# Mutating a minibinder against an archaeal macroglobulin domain

The target is a macroglobulin domain-containing protein from a Methanosarcinales archaeon.

Target sequence: MREYDAGETAYIEIETRDKYDDLVDPSSVTIDIFDTNGNKVSTGSAARKGTGNYFYTYTIPATAVSASTYTAKATVINSSDFVTIKRARFKVRR

Starting binder: QSPQQILQELKAELQRNLAKQAKQTDPEDRRDTQLLIDSDRKNIGKIEKLLAAGKVQEAAAYIKKMMATSKIKMLPEGGSSSDAEVVDEDQ

Backbone model:
């Protein structure tokens, strides 16, 4: 589990590949960030870094509680409307 | 793996997602599961239509486009991908 200090910026990358393991662009990549209580504290589209590579940032509040856990949820919709939902947790160190 | 096998796997996935949603109480979880259900139904319907018309190669081409994978990575502060940790916690 990745750890950050309160006030730091969490960097989230999404990589999408087809059946042949080649990088491909999806139709959309939406990121939702949830705090330790399950509240949605950020949402938006991930920015494209390159073919099949997308990026989102979330700046953790300076008041965030130590040891609290956040969830980044990526909802990826490809050109055939196939939906993939992936989650990653990250933790506030201090 | 044949189009017919993939179709059976999608139908099994749909039934698992329906059963999962029936037990979920969290609205966000239910919304996520509904997206997967809708996607499964759409893909099953498309593949079934192509196979019923005898268009096996078109069904295979559709499945190729449909089957994508995604990974989520959390980077250390500063954004260096050399230290990236690959995470798959959608279980």
């Amino acid at each position: 589990m990745r750890e950050y200090d309160a006030g730091e910026t969490a960097y989230i990358e999404i990589e999408t590949r087809d059946k042949y393991d080649d990088l491909v662009d999806p139709s959309s990549v939406t990121i939702d960030i949830f705090d330790t209580n399950g509240n949605k504290v950020s949402t938006g589209s991930a920015a494209r870094k390159g073919t099949g590579n997308y990026f989102y940032t979330y700046t953790i509040p300076a008041t965030a509680v130590s040891a609290s856990t956040y969830t980044a949820k990526a909802t990826v919709i490809n050109s055939s409307d196939f939906v993939t939902i992936k989650r990653a947790r990250f933790k506030v160190r201090r | 793996q044949s189009p017919q096998q993939i179709l059976q796997e999608l139908k099994a996935e749909l039934q698992r997602n329906l059963a999962k949603q029936a037990k979920q109480t969290d609205p966000e979880d239910r919304r996520d599961t509904q997206l997967l259900i809708d996607s499964d139904r759409k893909n099953i319907g498309k593949i079934e239509k192509l196979l019923a018309a005898g268009k096996v190669q078109e069904a295979a081409a559709y499945i190729k486009k449909m089957m994508a994978t995604s990974k989520i990575k959390m980077l250390p502060e500063g954004g260096s991908s050399s230290d990236a940790e690959v995470v798959d916690e959608d279980q």

All structures and mutation effects described here are computed predictions, not measurements.

## The binder's strands

Ser70, in the binder's first strand, hydrogen-bonds to target Thr16. Does S70I weaken or strengthen the binder's grip?

Prediction: Neither, the grip is essentially unchanged. Ile70 packs against target Val76, Thr84 and Lys86, while binder Ile72 and Met74 lose some packing. These changes may cancel, and the starting design remains the current lead.

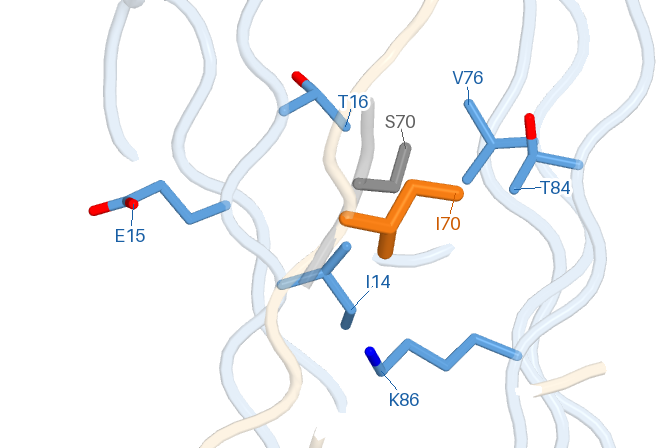
S70I near target Thr16, Val76, Thr84 and Lys86, with the old side chain gray, the new one orange and target residues blue. Here and below, any dashes link polar atoms that lie close in one sampled model; the discussion ignores those that don't recur across predictions.

S70R replaces the same serine, the partner of target Thr16, with arginine. Is binding tighter, looser or the same?

Prediction: Looser, so Ser70 stays. The model cannot place this variant with confidence, leaving its contacts unknown. A long, positive side chain may fit poorly beside target Lys86, where neutral isoleucine is tolerated.

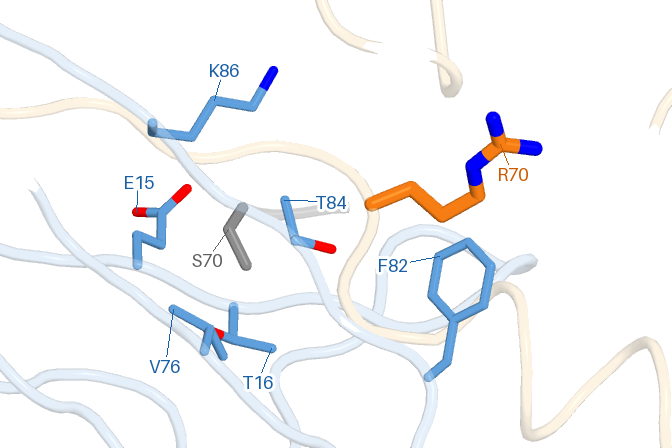
S70R laid onto the earlier design's pose, near target Thr16, Val76 and Lys86.

Glu85, in the binder's second strand, only grazes target Met1 and Arg2. Does the E85D candidate gain or lose affinity against the current lead?

Prediction: Neither; affinity is conserved, and Glu85 stays. Asp85 makes no lasting contact, and the binder's tail loses its salt bridges to target Lys86 and its backbone bond to Arg87. Those links appear dispensable.

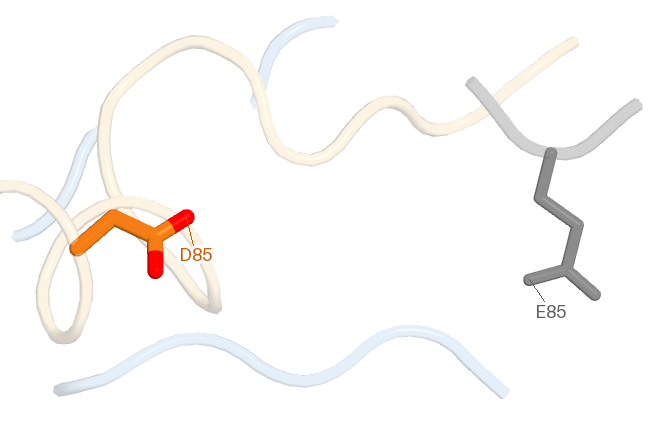
E85D, with the old binder laid onto the new pose and no target residue close enough to draw.

## Around the target's Asn78 to Phe82 hairpin

Met66, at the end of the binder's third helix, packs on target Phe82 and bonds to Asn78 through its backbone. Does M66H compromise recognition of the target?

Prediction: No, recognition improves greatly, and this candidate becomes the current lead. His66 keeps the backbone bond and trades Phe82 for packing and a hydrogen bond with target Ser79. Elsewhere, binder Lys64 gains a salt bridge to target Asp18, and binder Ile63 meets target Lys19. A polar ring probably suits this serine-rich turn better than methionine does.

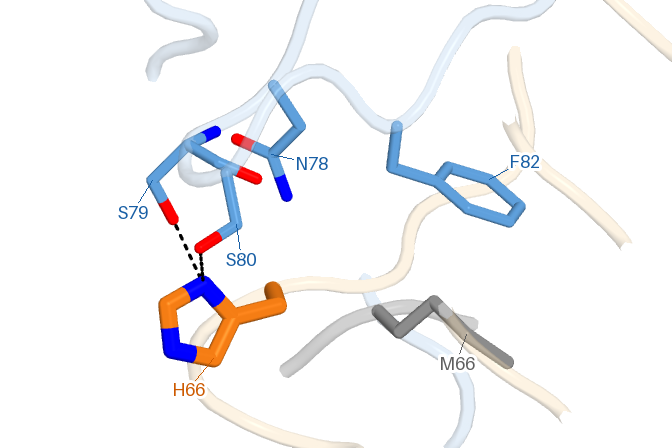
M66H beside target Asn78, Ser79, Ser80 and Phe82.

Ala68, in the loop before the binder's first strand, lightly brushes target Thr16, Val24, Asn78, Phe82 and their neighbors. Is A68K an improvement over the current lead?

Prediction: No, it is a large step backward, and Ala68 stays. Lys68 packs on target Thr16, Val24 and Asn78, but binder Leu36 and Ser39 stop packing on target Val83, and binder His66 on target Ser79. Fitting a charge into this partly nonpolar hollow may displace the nearby helices.

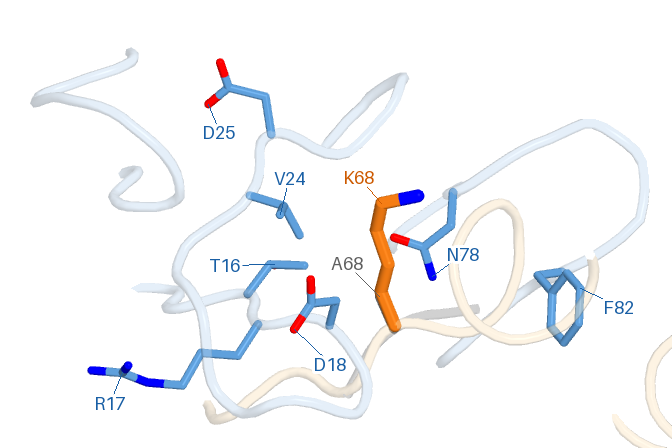
A68K among target Thr16, Val24, Asn78 and Phe82.

Asn43, in the binder's second helix, rests against target Phe82. Does N43H weaken or strengthen the grip?

Prediction: It strengthens it, and N43H joins M66H in the current lead. His43 still packs on Phe82 and adds a hydrogen bond to the backbone of target Ser80. The likely advantage is a ring that offers both a flat packing face and a nitrogen within reach of the turn.

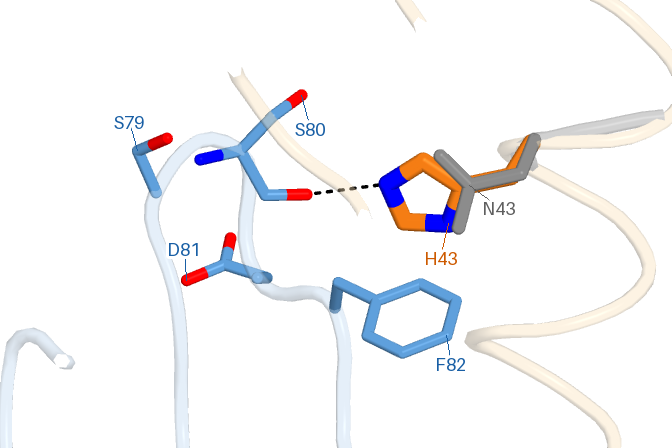
N43H beside target Ser80 and Phe82.

## The binder's outer loops and helix faces

Glu77, in the loop after the binder's first strand, touches target Tyr4 and the similarly charged Glu8. What is the verdict on E77P: tighter, looser or the same?

Prediction: The same, so Glu77 stays. Pro77 packs on the same residues, and binder Glu85 now touches target Arg2. Removing the like charge brings no clear benefit, perhaps because water already screens it.

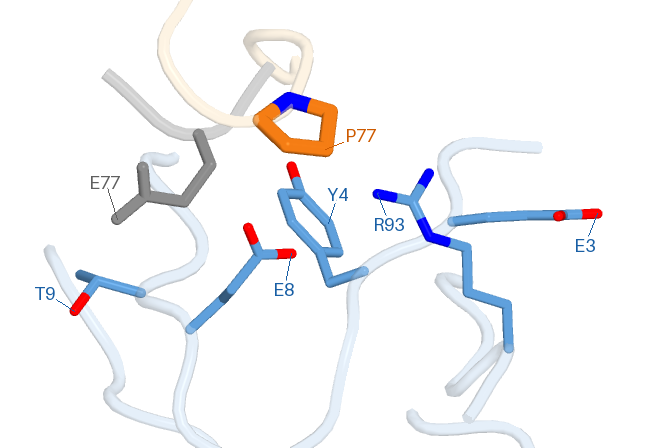
E77P near target Tyr4 and Glu8.

Lys64, in the binder's third helix, forms salt bridges with target Asp18 and Asp22 and packs on Tyr20. Does K64R gain or lose affinity?

Prediction: It loses a great deal of affinity, and Lys64 is kept. Arg64 retains the Tyr20 packing but neither salt bridge, and binder His43 loses its bond to target Ser80. Positive charge alone seems insufficient: lysine's compact tip may fit between the aspartates where arginine's broad, flat one cannot.

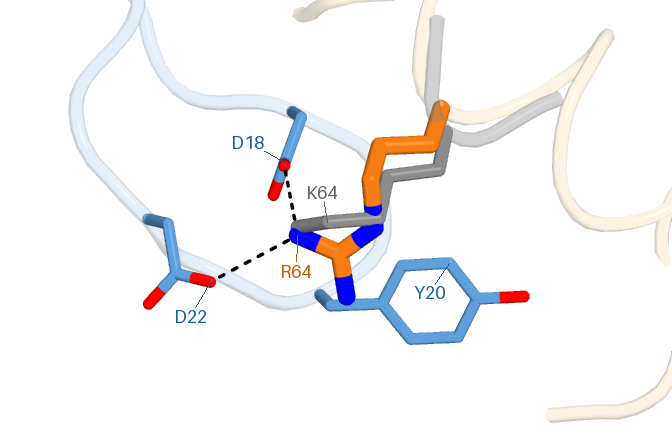
K64R beside target Asp18, Tyr20 and Asp22.

Ile6, in the binder's first helix, makes only faint contact with target Tyr20. Does I6Q compromise recognition?

Prediction: Yes, severely, so Ile6 stays. Gln6 hydrogen-bonds to target Lys19, while the backbone of binder Lys65 loses its bond to target Ser79. These contacts do not explain so large a drop. Isoleucine may help hold the binder's own helices together.

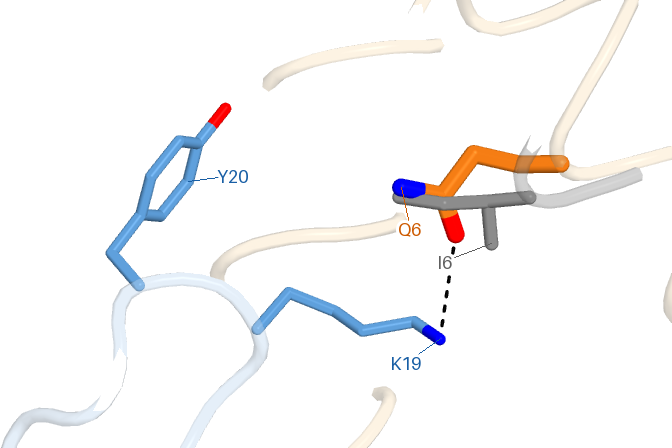
I6Q near target Lys19 and Tyr20.

Glu89, in the binder's tail, pairs its backbone with target Arg87 and forms a salt bridge with target Arg89. Does E89L improve on the current lead?

Prediction: No, it is on par, and Glu89 stays. Leu89 gives up those bonds and packs on Arg87, while binder Ile63 gains contact with target Tyr20. A salt bridge so near the chain's end probably contributes little.

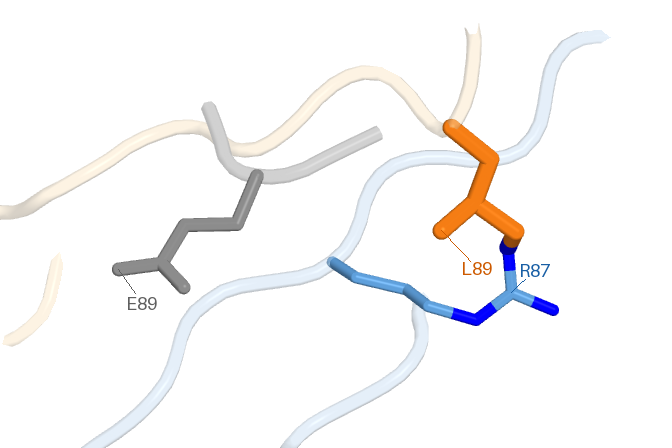
E89L near target Arg87, with the old binder laid onto the new pose.

Leu36, in the binder's second helix, lies across target Val83, Thr84 and Ile85. Does L36F weaken or strengthen the grip?

Prediction: It weakens it sharply, so Leu36 is kept. Phe36 only skims those residues. Binder Ser39 loses its hydrogen bond to the target's Val83 backbone, and binder Asp32 stops packing on target Lys73. The larger, rigid ring probably props the helix away from a strand that leucine fits closely.

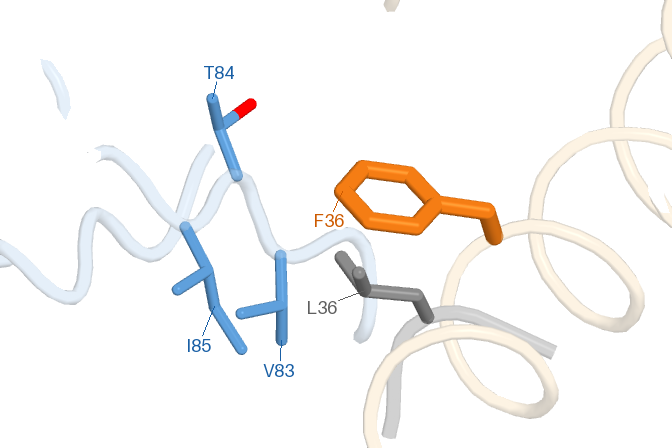
L36F against target Val83, Thr84 and Ile85.

## The binder's connecting loop and C-terminal segment

Binder Ala68 still makes only light contact with the hollow around target Asn78 and Phe82. Is binding with A68V tighter, looser or the same?

Prediction: Tighter, and A68V is carried into the current lead. Val68 packs on Asn78 and Phe82. Binder Ile6 and Glu9 now engage target Lys19, although binder Ser70 loses its bond to target Thr16. Valine likely fills space that alanine leaves empty, without bringing in a charge as lysine does.

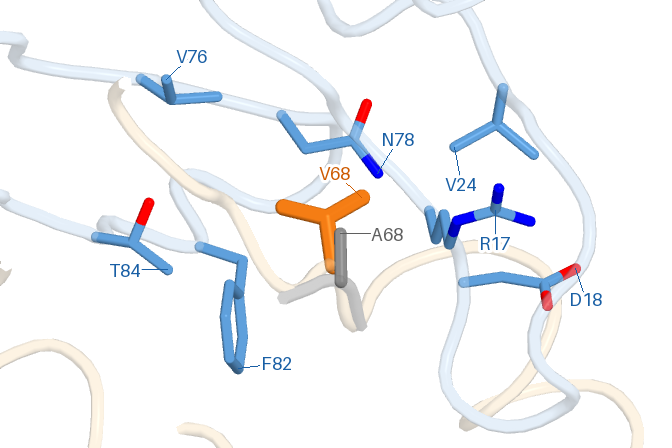
A68V among target Val24, Val76, Asn78 and Phe82.

In the current lead, binder Glu89 merely packs against target Arg89. Does the charge reversal E89R gain or lose affinity?

Prediction: Neither; affinity holds, and Glu89 stays. Arg89 of the binder finds no stable partner, and binder Ser70 loses a hydrogen bond to target Thr84. With acidic, nonpolar and basic residues all tolerated, position 89 appears to matter little.

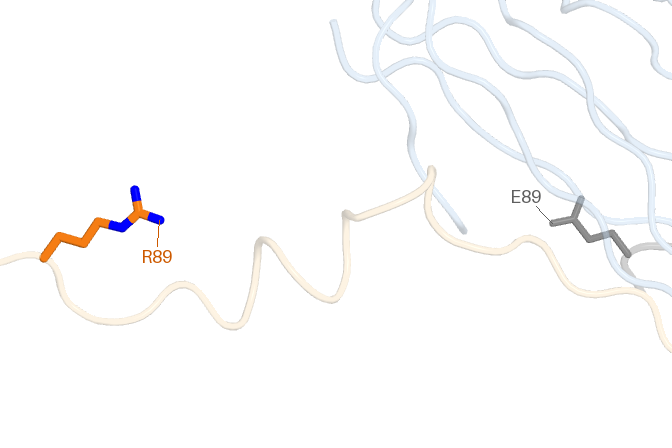
E89R, with the old binder laid onto the new pose and no target residue close enough to draw.

Binder Glu85 now hydrogen-bonds to the backbone of target Met1 and Arg2 and packs on Met1. Does E85Q compromise recognition?

Prediction: No, recognition is unaffected, and the current lead stands. Gln85 bonds to and packs on Arg2, while binder Glu28 gains a salt bridge to target Lys73. An amide can also bond to backbone, so the charge seems unnecessary.

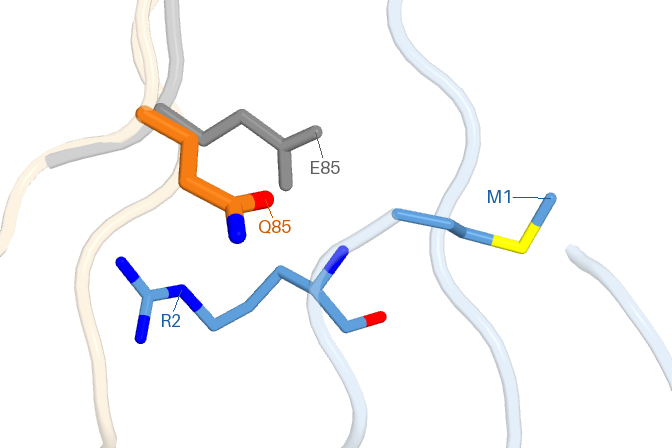
E85Q beside target Met1 and Arg2.

E85V replaces that same glutamate, bonded to target Met1 and Arg2, with a nonpolar side chain. Is it an improvement over the current lead?

Prediction: No, it is about level, so Glu85 stays. Val85 has no persistent target contact. Even the hydrogen bonds appear optional, perhaps because the target's N-terminus is mobile.

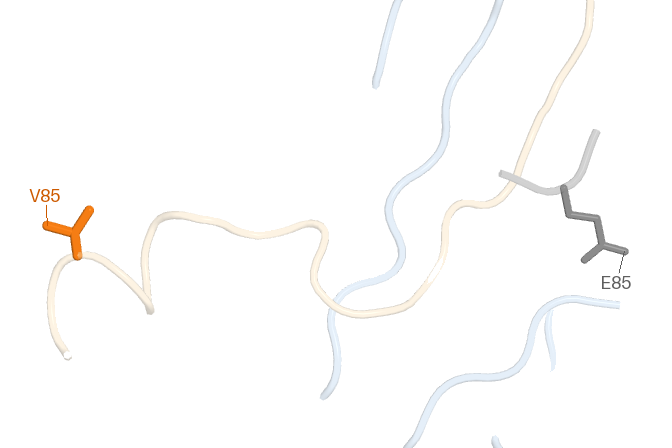
E85V, with the old binder laid onto the new pose and no target residue close enough to draw.

Binder Val68 packs on target Asn78 and Phe82. Does V68M weaken or strengthen the grip?

Prediction: Neither, the grip barely changes, and Val68 stays. Met68 also reaches target Val76, Ile77 and Thr84, but other bonds disappear, including the salt bridge from binder Glu9 to target Lys19. Extra packing may offset those losses. Since a long side chain fits, lysine's problem is more likely charge than length.

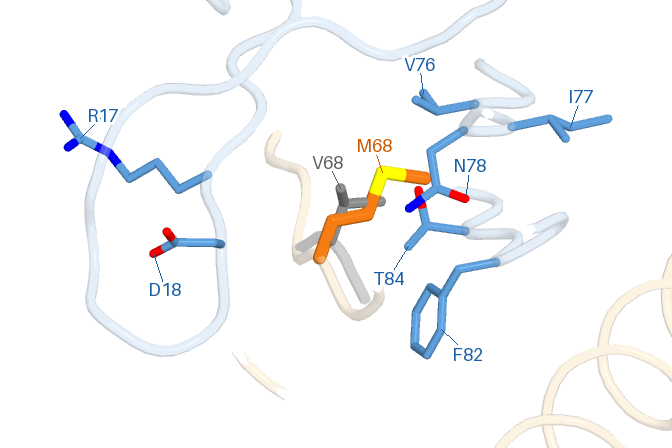
V68M among target Val76, Ile77, Asn78, Phe82 and Thr84.

## What this target wants from a binder

The best design carries N43H, M66H and A68V. It is predicted to bind far better than the starting design, with a confidently modelled interface.

Final binder: QSPQQILQELKAELQRNLAKQAKQTDPEDRRDTQLLIDSDRKHIGKIEKLLAAGKVQEAAAYIKKHMVTSKIKMLPEGGSSSDAEVVDEDQ

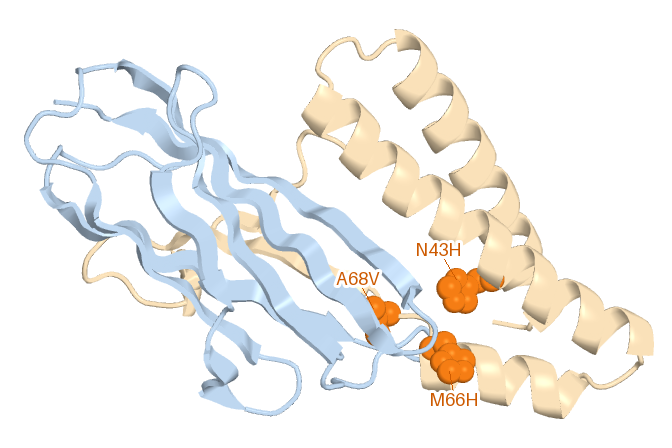
The whole final complex, with the target pale blue, the binder pale orange and side chains that differ from the start shown as orange spheres.

In the model, binder residues 69 to 75 pair as a strand with target Tyr11 to Arg17. Binder Ile72 and Met74 pack around target Ile12 and Ala88, though no candidate tests these two positions.

The predictions favor histidines at binder positions 43 and 66, which hydrogen-bond to the target's Ser79 and Ser80 turn, and a nonpolar valine or methionine at 68, against target Phe82. They also favor keeping binder Leu36 on target Val83 to Ile85, binder Lys64 between target Asp18 and Asp22, and isoleucine at binder position 6.

They disfavor lysine at 68, arginine at 64 or 70, phenylalanine at 36 and glutamine at 6, so even a chemically similar substitution can be costly at a close-fitting site. Binder positions 77, 85 and 89 tolerate every mutation tried, with no clear predicted gain.